Engineer: The target is a Fis family transcriptional regulator from Caballeronia, and the binder is a 94-residue minibinder.

The target sequence is MLPIPRLKSMMQPIAPKIASEIALNYHLTLEILRTGLGDEYHLGSMAQVTYTAMLVSQTSDASGRAGLFREAKETILRCRRAGLETGVWIADERAYALLGEILTVFDQQLATVALEEFKVANESLKRIFSATEVDPKGSGVCLRPPALSK

The starting binder sequence is MYSKEELERIGEEIIEWLRKNSFKVIHAVVVERSNLLALIIIAKLLSSDEEEAEKLAEELIELLRKYGGKLQRDGRHYFIFIHANAEPGEVPVQ

Predicted structure:
Amino acid sequence: MLPIPRLKSMMQPIAPKIASEIALNYHLTLEILRTGLGDEYHLGSMAQVTYTAMLVSQTSDASGRAGLFREAKETILRCRRAGLETGVWIADERAYALLGEILTVFDQQLATVALEEFKVANESLKRIFSATEVDPKGSGVCLRPPALSK
Amino acid sequence: MYSKEELERIGEEIIEWLRKNSFKVIHAVVVERSNLLALIIIAKLLSSDEEEAEKLAEELIELLRKYGGKLQRDGRHYFIFIHANAEPGEVPVQ
Repeated sequence: MLPIPRLKSMMQPIAPKIASEIALNYHLTLEILRTGLGDEYHLGSMAQVTYTAMLVSQTSDASGRAGLFREAKETILRCRRAGLETGVWIADERAYALLGEILTVFDQQLATVALEEFKVANESLKRIFSATEVDPKGSGVCLRPPALSK
Repeated sequence: MYSKEELERIGEEIIEWLRKNSFKVIHAVVVERSNLLALIIIAKLLSSDEEEAEKLAEELIELLRKYGGKLQRDGRHYFIFIHANAEPGEVPVQ
């Protein structure tokens, strides 16, 4: 049985207009968290983009960004713990700067990385988040980025 | 393509309009990162009147059309954003 050739469009980056819309929605989400108007969903979106950027970096770039991703994950967990305890889901000045760096990396990936790489990363994310979530009787905490709901 | 200074001036105009029309401006920033230059404004409509909200949204969309800005709403929160690469005269996204 012969393998089916990959579609040429899947070997190219996302269309620039679509990439800009995705990027802007993540930047908006970060600004919402900066204000304290966000909730667990918005922080989950930052977690998703951080993990996506990390996974894409592992497959397409061996840069020394492991420290950045580690700090971002730690910061997100801290913000999540505070949000669950206080009801206030806010990125302080340090978290805002750090997550801004993540979004800068992701913006560059959107411009240069083939669409297929993002689809592979998203499939890995579904498995990772399913495996690590404790189901509190159908609480249904969903870590979807807001840009994808347009 | 708008410069940062142009986005700041556009932001001032939109903020003035919002404040005159019963909005509280919660956050306004020109985001400048390596691949992004955009104005983002977050505002809250102080009225719960659905008919007034729709009229104000239409007026705001008309203002944004001048600059190629986009509007999203979530309850009484309004999210305005304008890319530096926006095309003036386009219909904003609801």

Where do they meet?

Analyst: At a mostly helical site on the target, which includes nonpolar L24, L28, I32 and L37 alongside H27, E31, T35 and Y96. The binder faces it with four strands. All structures and binding effects here are computed, not measured. Each variant is compared with the parent sequence, meaning the best design so far.

Engineer: What do I26G and R33L do together?

Analyst: Binder I26 rests against target T35 and L37. Binder R33 hydrogen-bonds to target H27 and Y96, touches G100 and forms a salt bridge with E31. With the replacements, predicted affinity decreases sharply. G26 has no stable contact, while L33 meets target H27, T104 and D107. Lost packing and lost polar bonds may both contribute, despite a new hydrogen bond from binder N35 to the backbone of target D107.

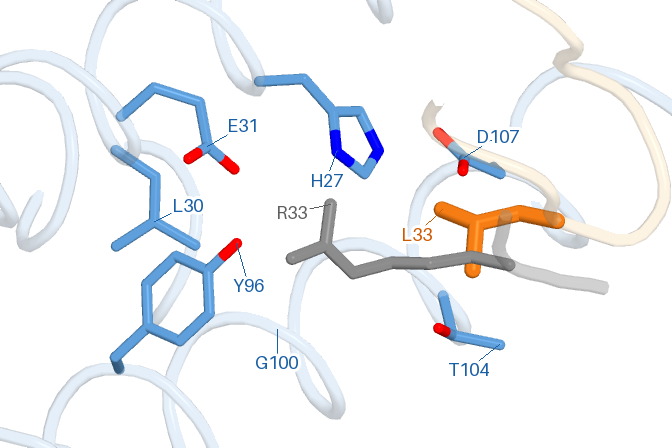
R33L near target H27, E31, Y96 and D107, with the old side chain gray, the new one orange and target residues blue. These views use one predicted model apiece and draw its polar contacts as dashes; the discussion ignores those that don't recur across predictions.

Engineer: And S34E?

Analyst: Binder S34 sits in a loop, grazing target T104 and Q108. The replacement is predicted to strengthen binding and joins the parent sequence. E34 only brushes target T104, so the contacts do not explain the gain.

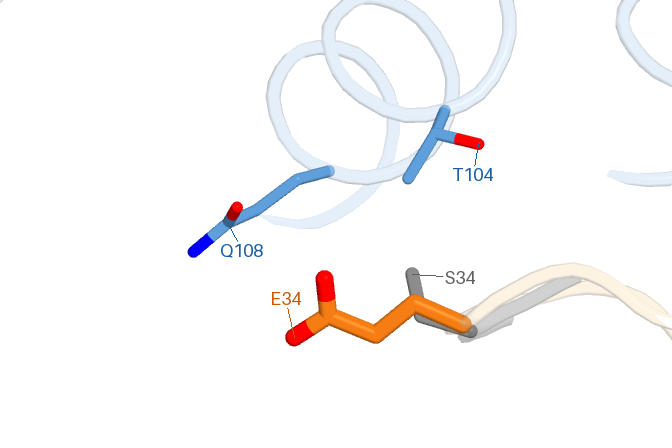
S34E beside target T104 and Q108.

Engineer: What about H27W in the binder's first strand?

Analyst: Binder H27 hydrogen-bonds to target E31 and lies against E31 and T35. Predicted affinity is much lower with tryptophan. W27 still bonds to target E31, but its packing moves to R34 and T35. The larger ring probably fits this spot less well.

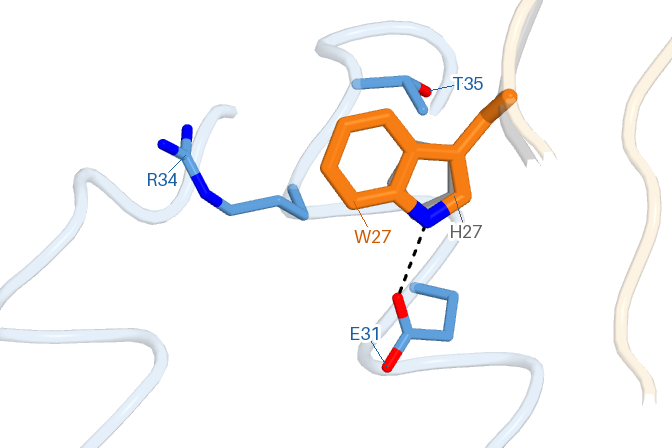
Binder H27W with target E31, R34 and T35.

Engineer: How does V31R with H77Y fare?

Analyst: Binder V31 touches target E31, and binder H77, in the fourth strand, touches target L37. This variant is far inferior by the score. Y77 keeps the same neighbor, while R31 forms a salt bridge with target E31 and a hydrogen bond to Y96. Binder R33, however, loses its bonds to target H27 and Y96. The long new side chain may crowd a spot suited to valine, though the replacements are not separated here.

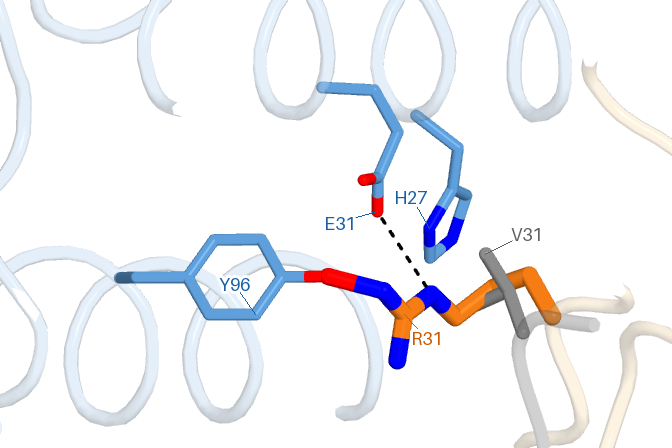
V31R among target H27, E31 and Y96.

Engineer: What happens with L36M and A38E in the second strand?

Analyst: Binder L36 leans on target H27, and binder A38 just reaches target L24. The pair is predicted to weaken binding greatly. M36 touches target A23 and H27, and E38 lies against target L24. Placing a charge against leucine could be costly, since it sheds water without gaining a polar partner.

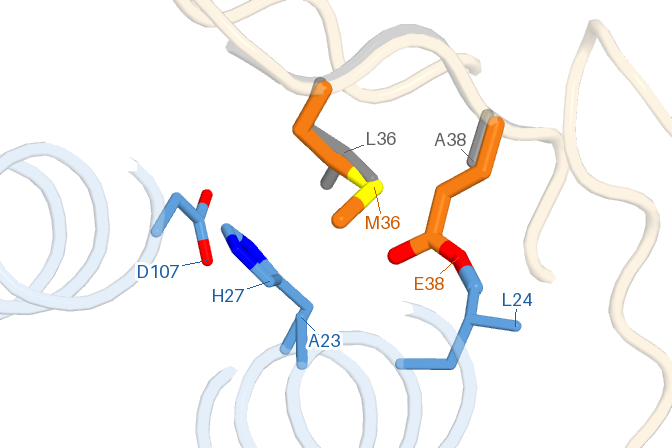
L36M and A38E near target A23, L24 and H27.

Engineer: And V29R with I42F?

Analyst: Binder V29 contacts target E31, and binder I42 contacts target E31 and I32. Predicted affinity decreases. R29 hydrogen-bonds to target Y96, and F42 spreads across target L28, E31, I32 and T35. Meanwhile binder I26 loses target T35, and binder F79 loses target L28, suggesting that the added bulk displaces existing packing.

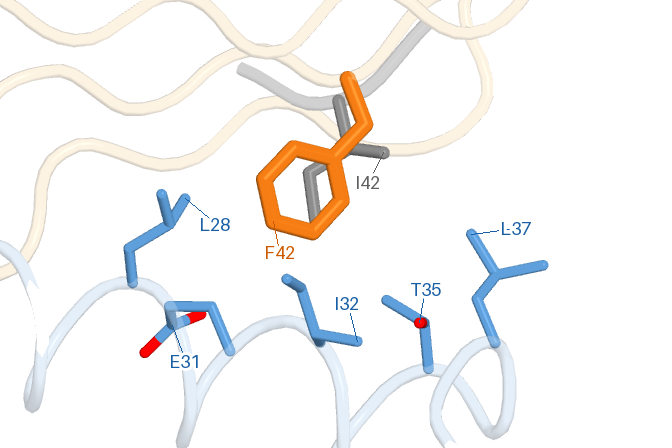
I42F with target L28, E31, I32 and T35.

Engineer: Suppose V31K is paired with I42V?

Analyst: Both original residues touch target E31, with binder I42 also meeting target I32. The variant is much less likely to bind, by the model. K31 makes a salt bridge with target E31, but binder R33 again loses its hydrogen bonds. The shorter V42 only skims target T35 and L37. Either the disturbed arginine or the thinner packing could be responsible.

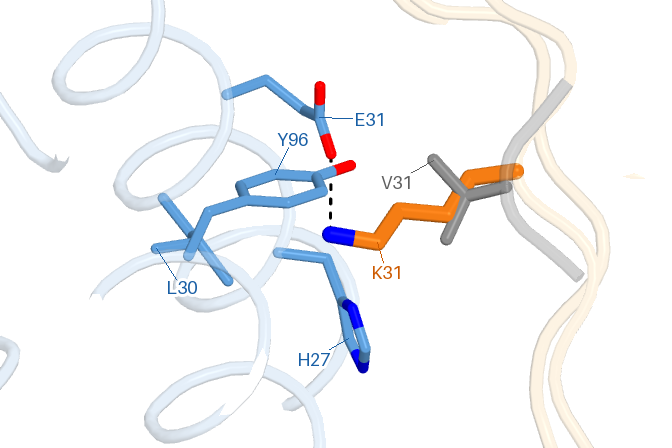
V31K near target H27, L30, E31 and Y96.

Engineer: What comes of R33F and N35R?

Analyst: Binder R33 bonds to target H27 and Y96, while binder N35, in a loop, lightly touches target T104, D107 and Q108. Predicted affinity is far lower. F33 rests on target H27, R35 reaches target A111, and binder V31 loses target E31. Phenylalanine cannot supply arginine's hydrogen bonds, which plausibly accounts for part of the drop.

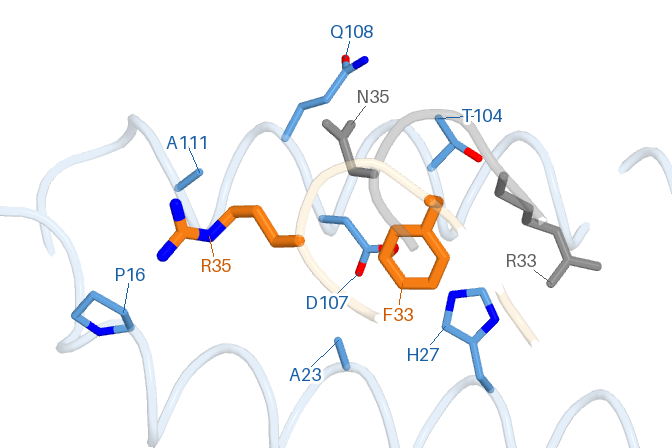
R33F and N35R with target H27, T104, D107, Q108 and A111.

Engineer: How about I40E with F81Y?

Analyst: Binder I40 lies against target H27, L28 and E31, and binder F81 covers target L24 and L28. This variant is far inferior by the score. It has no reliable predicted placement, so new contacts cannot be read. A carboxylate between a leucine and another glutamate would probably be unfavorable, but the tyrosine may contribute too.

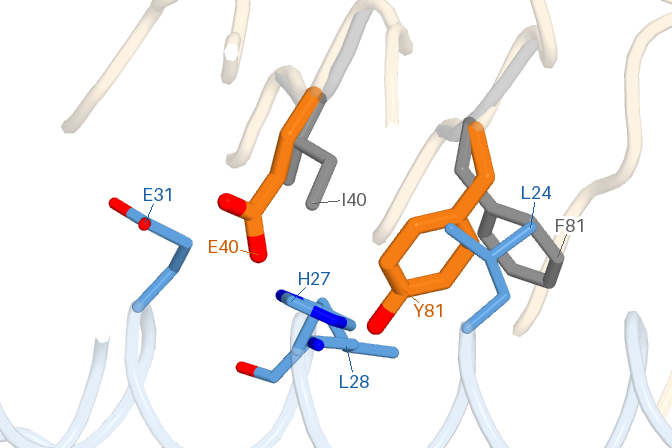
I40E and F81Y laid onto the parent's pose, near target L24, H27, L28 and E31.

Engineer: What do H27Y and E34Q give?

Analyst: Binder H27 bonds to target E31 and touches T35, while binder E34 grazes target T104. Predicted affinity is lower. Y27 retains the histidine's partners, and Q34 gains a hydrogen bond to target Q108. Yet binder I26 loses target T35, and binder I42 loses target E31, perhaps because the larger ring unsettles its neighbors.

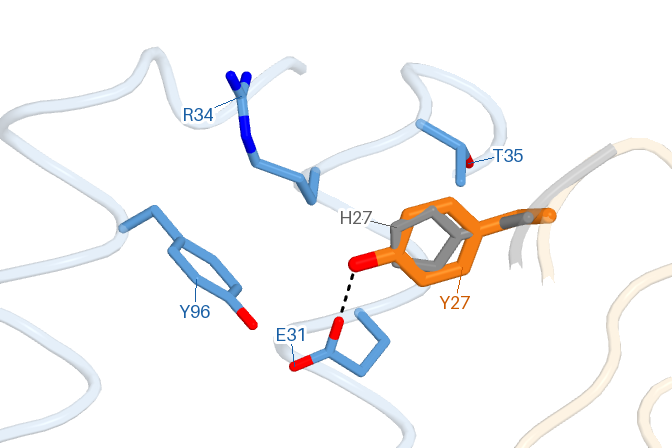
Binder H27Y beside target E31, R34, T35 and Y96.

Engineer: And R33P with L36M?

Analyst: Binder R33 and L36 both lie against target H27, and the arginine hydrogen-bonds to it and to target Y96. Predicted affinity decreases steeply. The binder shifts, with P33 against target H27 and D107, and M36 against target S20, A23 and L24. Binder V31 leaves target E31, and binder K70 loses its salt bridge to target E21. Proline removes the arginine's bonds and may also distort the strand.

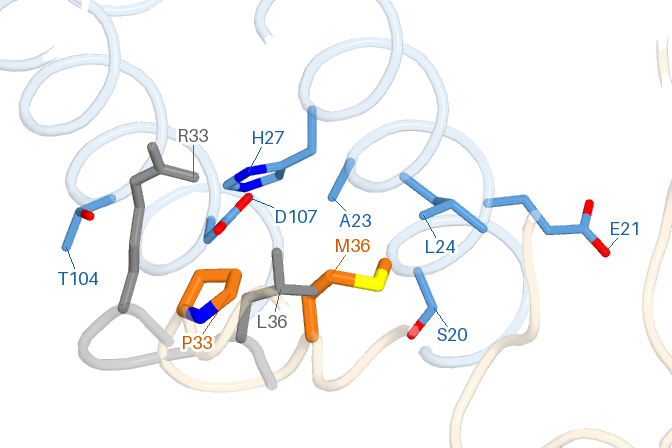
R33P and L36M with target S20, A23, L24, H27 and D107.

Engineer: What if L36M comes with I42P?

Analyst: In the parent sequence, L36 meets target H27, and I42 meets target E31 and I32. These replacements are predicted to weaken binding severely. No dependable bound arrangement emerges. Proline lacks the backbone hydrogen used in strand pairing, so damage to the second strand is a reasonable guess.

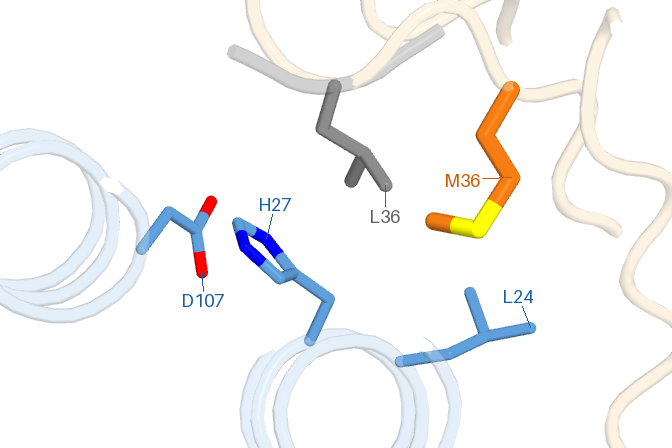
L36M laid onto the parent's pose, beside target L24, H27 and D107.

Engineer: What does binder H27L do alone?

Analyst: The histidine touches target E31 and T35 and hydrogen-bonds to the glutamate. With leucine, the design is far less likely to bind, by the model. L27 keeps both neighbors but loses the bond. Since tryptophan and tyrosine keep that bond in variants that also fall behind, the position seems to need both histidine's polarity and its compact shape.

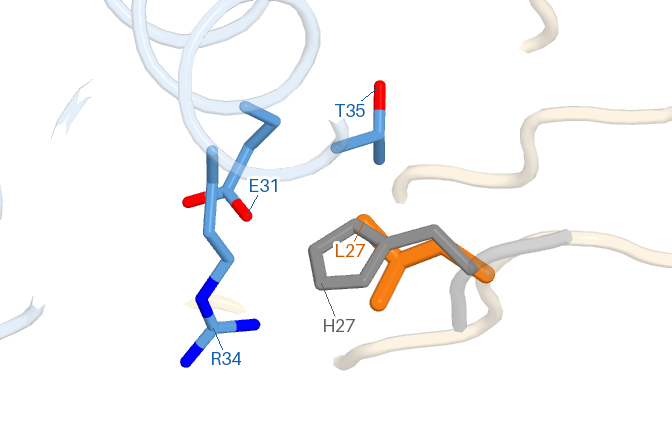
Binder H27L with target E31, R34 and T35.

Engineer: And V31N?

Analyst: Binder V31 sits against target E31. Predicted affinity is much lower with asparagine. N31 hydrogen-bonds to that glutamate, and binder R33 gains a salt bridge to it. These apparently do not make up for valine's nonpolar packing, or perhaps for its preference for strands.

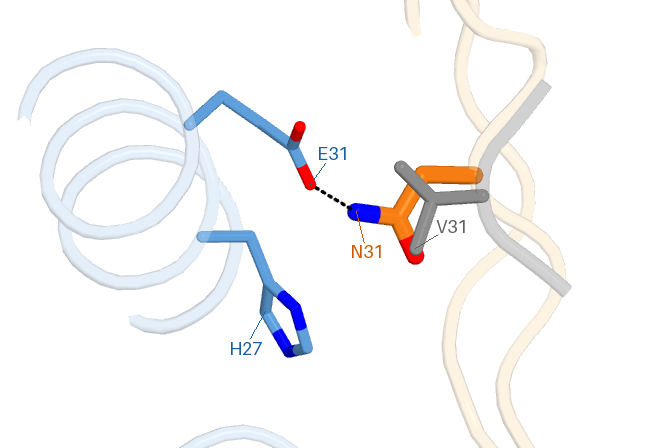
V31N beside target H27 and E31.

Engineer: How does V31K do by itself?

Analyst: It replaces the same valine against target E31, and predicted affinity decreases greatly. K31 touches target H27 and forms a salt bridge with E31, while binder R33 loses its hold on target H27 and Y96. Lysine is therefore enough for a large loss without I42V. Taken together, the variants here suggest that a small nonpolar side chain suits this position better than a polar partner for the glutamate.

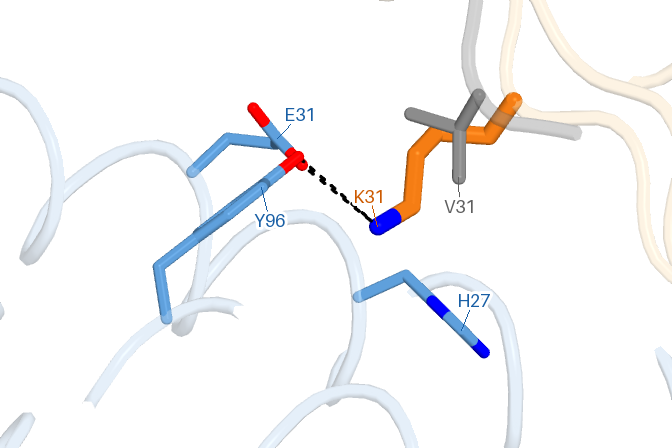
V31K with target H27, E31 and Y96.

Engineer: What about V29A and L36Q?

Analyst: Binder V29 touches target E31, and binder L36 touches target H27. The variant is far inferior by the score. A29 has no lasting contact, Q36 stays against target H27, and binder I26 and I42 lose target T35 and E31, respectively. Reduced nonpolar packing probably outweighs a new salt bridge between binder E90 and target K17.

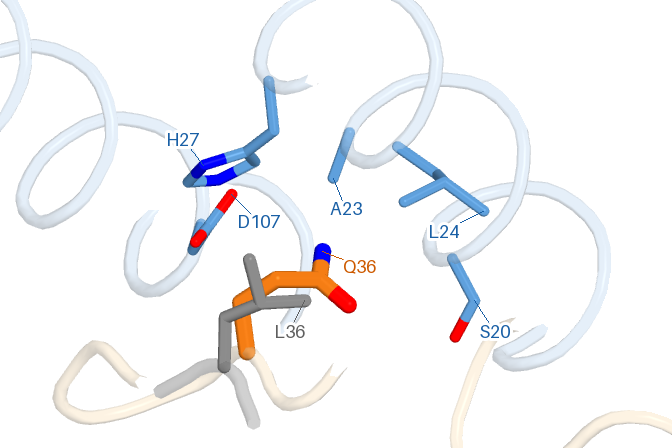
L36Q near target A23, L24 and H27.

Engineer: And L36F with F81G?

Analyst: Binder L36 rests on target H27, and binder F81 on target L24 and L28. Predicted affinity increases greatly, and both replacements enter the parent sequence. The binder shifts, with F36 spanning target A23, L24 and H27, while G81 hardly reaches L24. Binder N35 now meets target D107, and binder H83 meets target S20. Binder R33 gives up its bond to target H27, and binder K70 its salt bridge to target E21. Removing one ring may make room for the other to settle around target L24, but neither replacement can be credited alone.

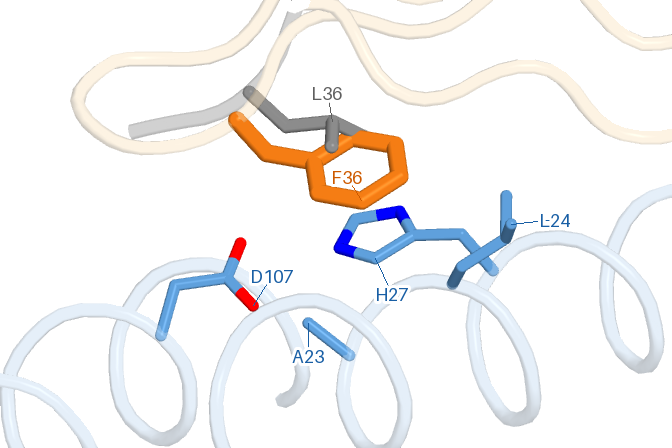
L36F with target A23, L24, H27 and D107.

Engineer: What does V93M do?

Analyst: Binder V93 lies in a loop without persistent target contact. Predicted affinity is essentially unchanged, so the parent sequence keeps valine. M93 finds no steady partner either, which probably explains the indifference.

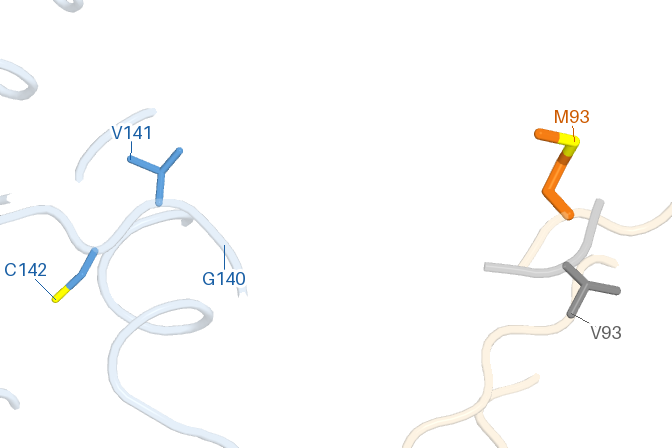
V93M with target G140, V141 and C142.

Engineer: Which design is best overall?

Analyst: The one carrying S34E, L36F and F81G. Its predicted affinity is far higher than that of the starting design, and its interface is modelled with confidence.

Its sequence is MYSKEELERIGEEIIEWLRKNSFKVIHAVVVERENFLALIIIAKLLSSDEEEAEKLAEELIELLRKYGGKLQRDGRHYFIGIHANAEPGEVPVQ

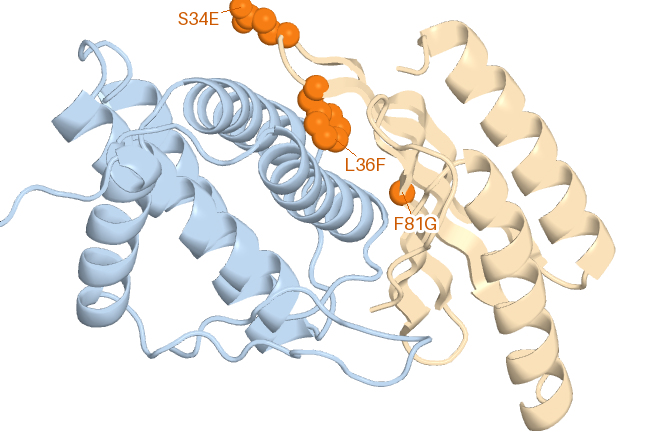
The whole final complex, with the target pale blue, the binder pale orange and the changes S34E, L36F and F81G as orange spheres.

Engineer: So what does this target want from a binder?

Analyst: The predictions favor a largely nonpolar strand face. Binder I40, I42 and F79 cover the patch around target L28 and I32, binder I26 meets target L37, and the compact binder V29 and V31 lie against target E31. They also favor aromatic F36 over target A23, L24 and H27, in combination with glycine at binder position 81.

Among polar side chains, the preferred ones are binder H27, bonded to target E31, and binder R33, bonded to target Y96, although that arginine is only ever replaced alongside another residue. Glutamate is favored at binder position 34 for unclear reasons. Binder K70 and N85 add hydrogen bonds to target N25 and S20, respectively.

The predictions argue against polar or charged residues at binder position 31 and against larger rings or leucine at binder position 27. With less certainty, because the evidence comes from paired replacements, they also disfavor proline in the strands and acidic side chains against the target's leucines. An added salt bridge or hydrogen bond is not expected to help when it costs the packing around it.